Client: The target is tautomerase PptA from Gammaproteobacteria: MPHISIKHFPAELTQQERKDLSDVISSSIQSALQCSEDVISISMEEVAPESWTADVYQPEIAAKRQYLIKQPNY

The starting nanobody, numbered sequentially, is: EVQLVESGGGLVQPGRSLTLSCAASGFTVSTNWMGWYRQAPGKQRELVAAIFGGGTSYADSVKGRFTISRDNAKNSIYLQMNSLRPEDTALYYCAAFLPAEPPTFYWGQGTQVTVSS

The two are predicted to dock like this:
């Protein structure tokens, strides 16, 4: 039952680019967690740059550093 | 000290063009998210155009008319505004997001654009 939440600055992706990204992420999660593709969900959500620190950095990065498997340089 | 200084605003007739400039200091424009926002009287500030890495994005209301660009040698970004309309009248702000500790969003002082007969 993995759920992957992607939050990012506004960017336009084509439907094909979204599909390609979804396929790569789903395949990696299937391999890592040994789960069916059918139980994987992926959301992709834009976050305004002026809101990044309050809405993403503080609650999901700074407050949860022990759970990060990849660190940003900030 | 991070600073963003906008210039190039003014009064223009509908259908004409303006170029806005934003000179940045205290950081490098080539490696950071930068954008142009605008705020019309009585409305909320809205993102008009952004540049980050190799990509650009635009609000639907300005697509095909406005172009954001970057000059790394001058450490500046620009907004080319063509086919200006009265509804483009606003205070235009340069903005930057710097991934510092903590990551910080910066605003310029703004430059007024007025489109009127």
């Amino acid at each position: 039952m993995p759920h992957i939440s992607i939050k990012h600055f506004p960017a336009e992706l084509t439907q094909q680019e979204r599909k390609d990204l979804s396929d790569v992420i789903s395949s990696s999660i299937q391999s890592a967690l040994q789960c069916s593709e059918d139980v994987i969900s992926i959301s992709m959500e834009e976050v305004a740059p002026e809101s990044w620190t309050a809405d993403v950095y503080q609650p999901e990065i700074a407050a949860k550093r022990q759970y990060l498997i990849k660190q940003p340089n900030y | 000290e991070v600073q963003l200084v906008e210039s190039g605003g003014g009064l223009v007739q509908p259908g004409r063009s303006l170029t806005l400039s934003c000179a940045a200091s205290g950081f490098t424009v080539s490696t950071n998210w930068m954008g142009w926002y605008r705020q019309a009287p009585g409305k909320q500030r809205e993102l008009v155009a952004a540049i980050f890495g190799g990509g650009t994005s635009y609000a639907d209301s300005v697509k095909g008319r406005f172009t954001i660009s970057r000059d790394n040698a001058k450490n500046s970004i620009y907004l080319q505004m063509n086919s200006l309309r009265p509804e483009d009248t606003a205070l235009y702000y340069c903005a930057a997001f710097l991934p510092a500790e903590p990551p910080t969003f910066y605003w310029g002082q703004g430059t007024q654009v007025t489109v009127s007969s």

Consultant: Every structure and outcome discussed here is a computed prediction, not a measurement.

Client: The first mutant is F97M, in the binder's CDR3, where phenylalanine rests against target F9 and W52. How does it fare?

Consultant: It scores below the start, which remains our baseline. No reliable binding mode emerges, but a flexible chain may be a poor replacement for a ring between aromatic neighbours.

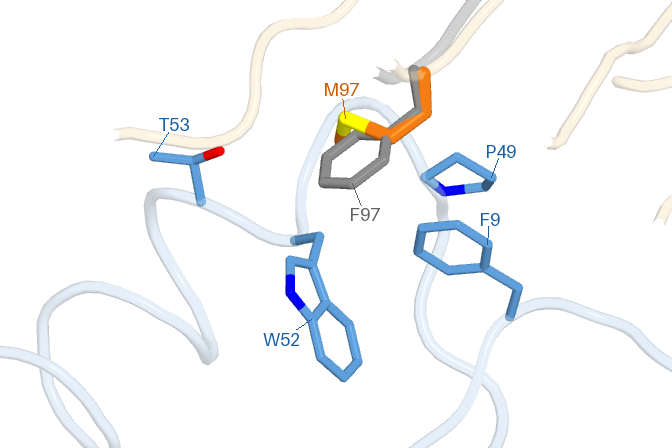
F97M is shown with the old side chain gray, the new one orange, and target F9, P49, W52 and T53 blue. These views use one predicted model apiece and draw its polar contacts as dashes; the description keeps to bonds found in a majority of the models.

Client: What about F97L, at that same contact with target F9 and W52?

Consultant: It ranks far worse than the baseline, and its placement is uncertain. Leucine is hydrophobic too, so shape probably matters here.

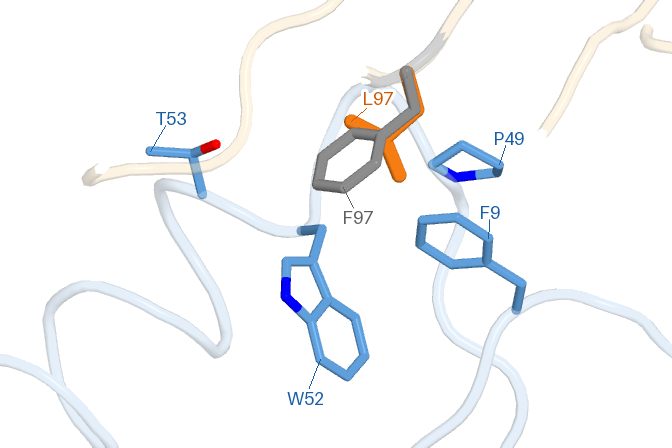
F97L is overlaid on the baseline pose beside target F9 and W52.

Client: Binder P103, in CDR3, lies against target Y57 and Y74, and its backbone hydrogen-bonds to target T53. What does P103E do?

Consultant: The substitution is expected to hurt badly. There is no dependable complex to inspect, though it plausibly loosens the loop and puts a charge against aromatic rings.

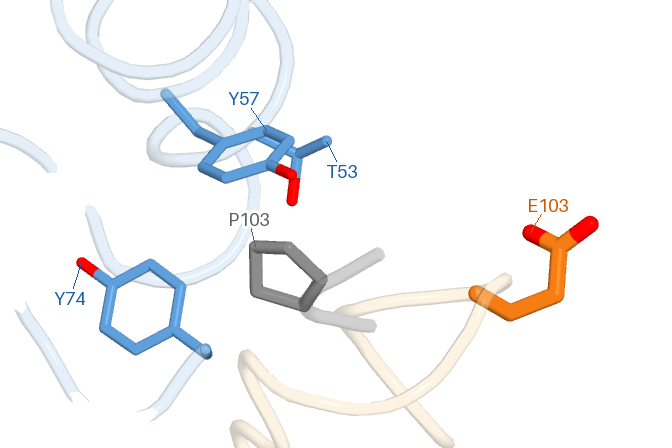
P103E is overlaid on the baseline pose near target T53, Y57 and Y74.

Client: Its neighbour P102 only grazes target Y57. How about P102W?

Consultant: That mutant scores far below the baseline and has no convincing docked position. This proline may matter for loop shape, or tryptophan may simply be too bulky.

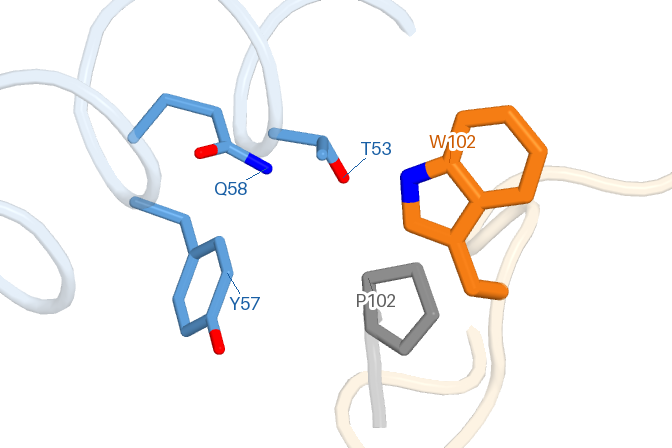
P102W is overlaid on the baseline pose near target T53, Y57 and Q58.

Client: In CDR2, binder Y58 makes marginal contact with target E12. What happens with Y58F?

Consultant: It ranks about level, so the baseline stands. Phenylalanine has no consistent contact with the target, and the lost hydroxyl apparently contributes little.

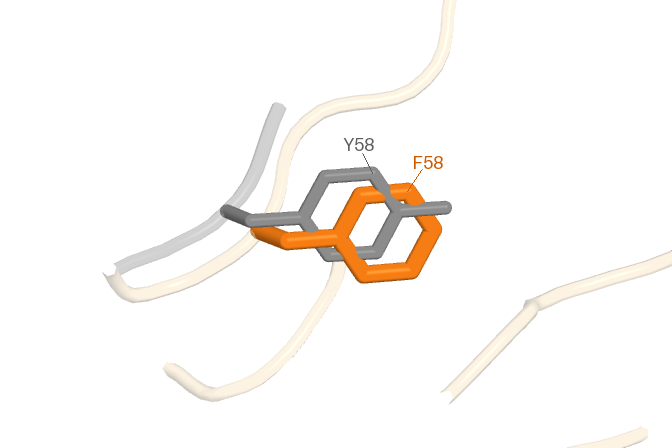
Y58F is shown with no target residue near enough to draw.

Client: Back in CDR3, P99 sits against target Y74. And P99F?

Consultant: It ranks better and becomes the baseline. F99 still meets Y74, perhaps offering that ring a broader surface. Elsewhere, binder L47 gains contact with target P10 while binder F52 loses target F9, so the benefit may not be purely local.

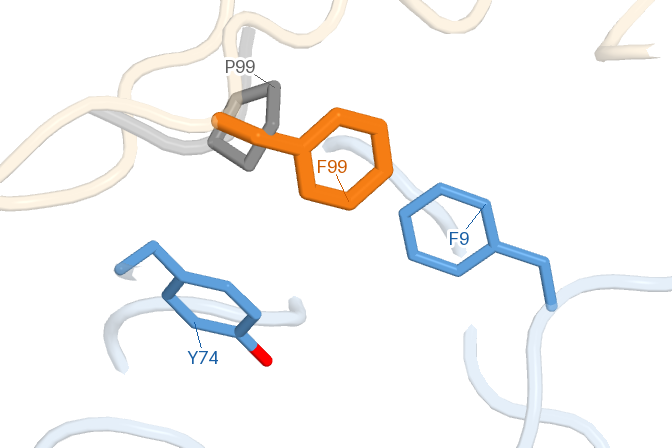
P99F appears beside target F9 and Y74.

Client: Suppose that new ring against target Y74 takes a hydroxyl, with F99Y?

Consultant: That is expected to hurt, so F99 stays. Tyrosine also touches Y74, and the contacts don't explain the drop. Partly burying a polar group is one possible cost.

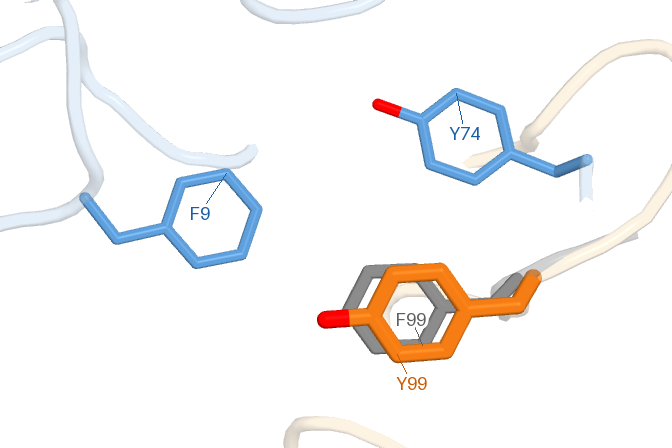
F99Y appears beside target F9 and Y74.

Client: Binder S57, in CDR2, just brushes target P10. How does S57Y compare?

Consultant: It scores above the baseline and is carried forward with P99F. The binder's new Y57 lies against target P10 and A11. Its ring probably covers a stretch of loop that serine can hardly reach.

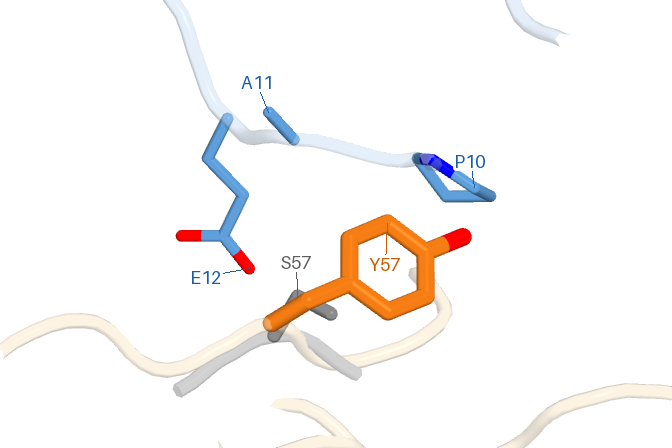
S57Y is shown with target P10, A11 and E12.

Client: On this baseline, what does F97M do to the contact with target F9 and W52?

Consultant: The mutant ranks worse. Methionine reaches both residues, while binder F99 picks up target F9 and binder P102 picks up target Y57. Those additions apparently cannot make up for the phenyl ring's fit.

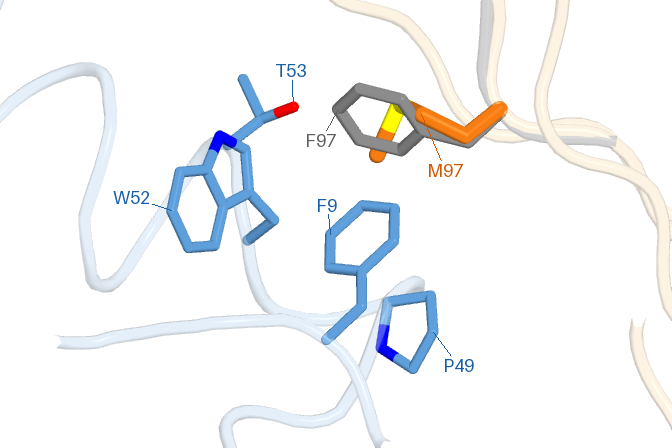
F97M is shown among target F9, P49, W52 and T53.

Client: Binder E101, in CDR3, forms a salt bridge with target R65. What about reversing the charge with E101R?

Consultant: It is expected to help, and it joins the baseline. The salt bridge goes, but R101 hydrogen-bonds to the backbone of target N73 and leans on target Y74. Arginine's long chain and hydrogen-donating tip seem to suit this end of the target.

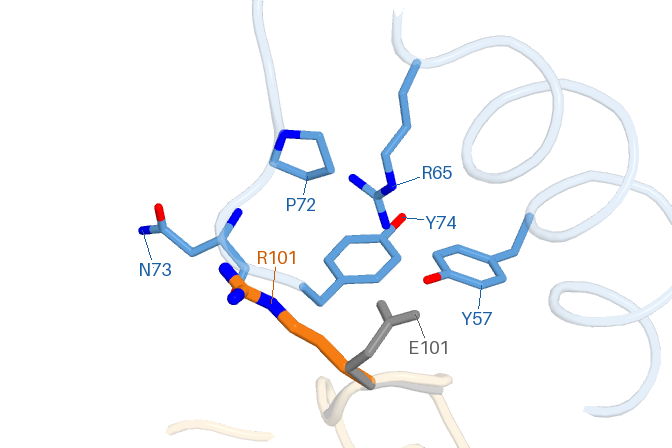
E101R is shown near target R65, N73 and Y74.

Client: With R101 in place, how does F97L fare, replacing the ring against target F9 and W52?

Consultant: It scores below the baseline. Leucine retains both contacts, and binder F99 adds one with target F9. A branched side chain likely matches these aromatic residues less well than a flat one.

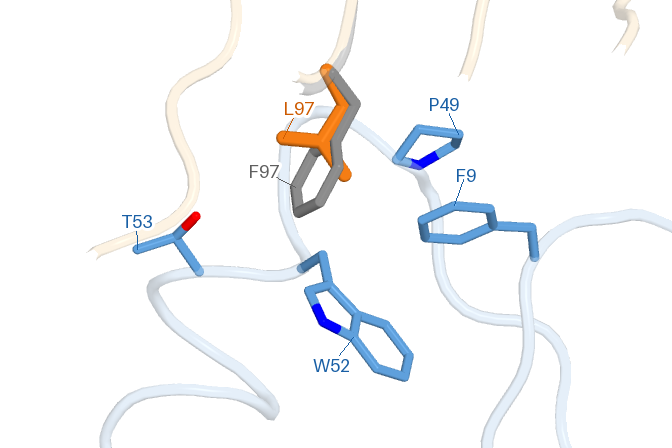
F97L is shown among target F9, P49, W52 and T53.

Client: Binder F105, in CDR3, presses against target P49 and E50. What about F105W?

Consultant: It ranks far worse, with no trustworthy bound arrangement. The larger ring may not fit against this helical patch.

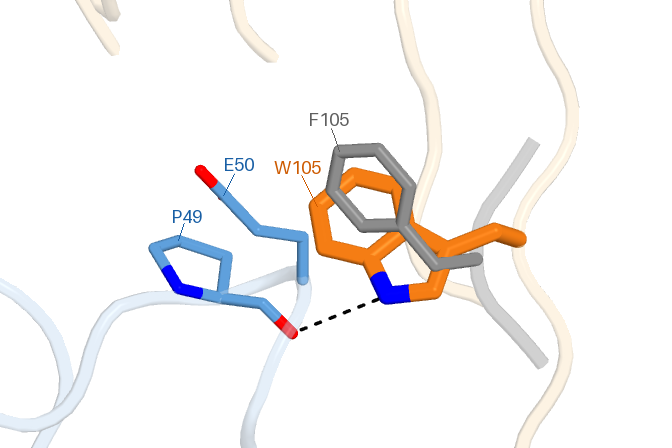
F105W appears beside target P49 and E50.

Client: Binder P103 now nestles against target T53, Y57 and Y74, keeping its backbone hydrogen bond to T53. And P103L?

Consultant: That scores far below the baseline, and the binding geometry is unresolved. Since charged and hydrophobic replacements both fare poorly, proline's compact ring and backbone constraint are probably what count.

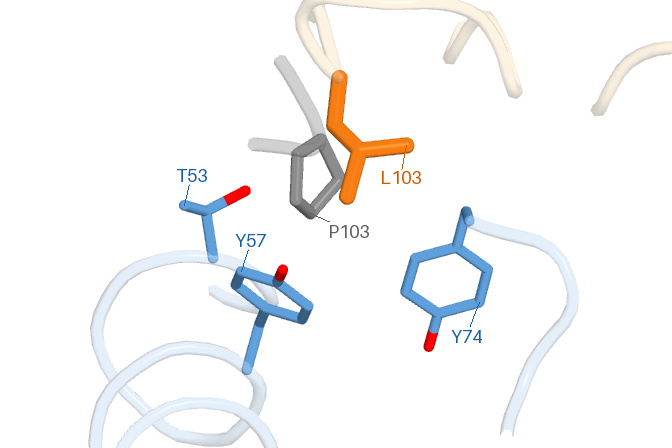
P103L is shown with target T53, Y57 and Y74.

Client: What if F97W enlarges the ring that meets target F9 and W52?

Consultant: It is expected to hurt a great deal. Tryptophan keeps both contacts and reaches target Y74, whose backbone gains a hydrogen bond from binder R101. However, binder P103 loses its packing against target T53. The extra bulk may shift CDR3, costing more than the added contacts provide.

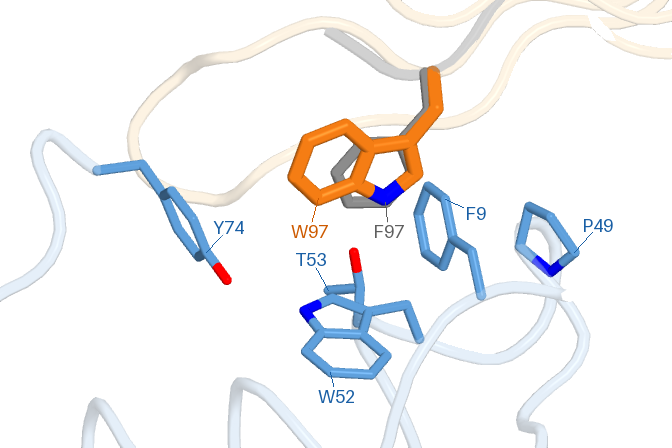
F97W is shown among target F9, W52, T53 and Y74.

Client: In this baseline, binder Y58 makes a backbone hydrogen bond to target E12. What does Y58Q change?

Consultant: The ranking hardly moves, and Y58 stays. Glutamine keeps the bond, as seems reasonable for an interaction made through the main chain.

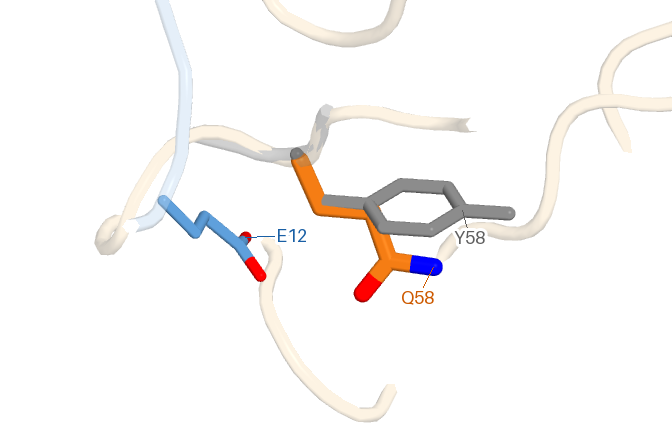
Y58Q appears beside target E12.

Client: And Y58D, at the same backbone link to target E12?

Consultant: It scores about even with the baseline and is not adopted. Aspartate only skims E12, which suggests that neither this side chain nor the bond is decisive.

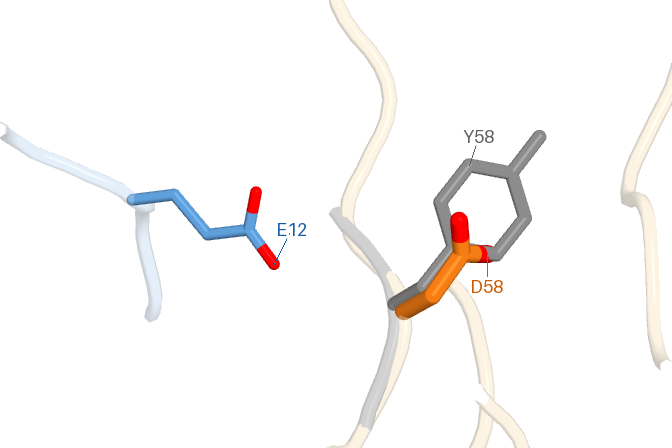
Y58D appears beside target E12.

Client: Which design comes out best overall?

Consultant: The one combining P99F, S57Y and E101R. It ranks far better than the start, and its interface is predicted with moderate confidence. Its sequence is: EVQLVESGGGLVQPGRSLTLSCAASGFTVSTNWMGWYRQAPGKQRELVAAIFGGGTYYADSVKGRFTISRDNAKNSIYLQMNSLRPEDTALYYCAAFLFARPPTFYWGQGTQVTVSS

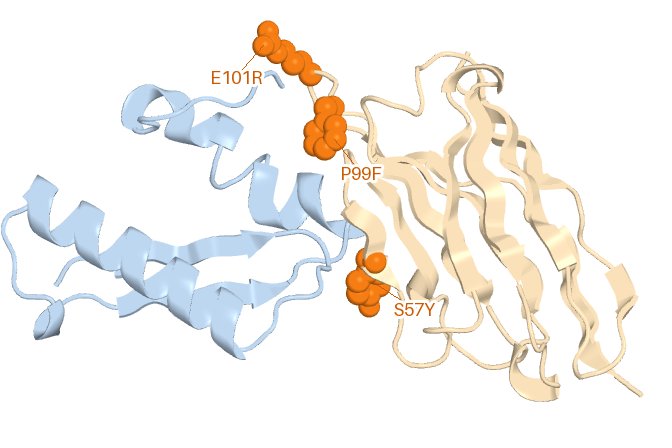
The whole final complex shows the target in pale blue and the binder in pale orange, with side chains that differ from the start as orange spheres.

Client: So what does this target want from a binder?

Consultant: The predictions favor a CDR3 with closely fitted rings: phenylalanine at 97 against target F9 and W52, at 99 against target Y74, and at 105 against target P49 and E50. They also favor prolines at 102 and 103, arginine at 101 reaching target N73 and Y74, and tyrosine at CDR2 position 57 covering target P10 through E12.

Binder W33 also meets target F9 and P49. From the framework, Y37 and W107 contact target E50, L47 touches target P10, and K63 forms a salt bridge with target E12, though no mutant tests these positions.

Binder position 58 tolerates aromatic, polar and acidic side chains. The predictions argue against methionine or leucine at 97, tryptophan at 97 or 105, tyrosine at 99, and replacing P102 or P103. They favor fit over sheer bulk or extra contacts.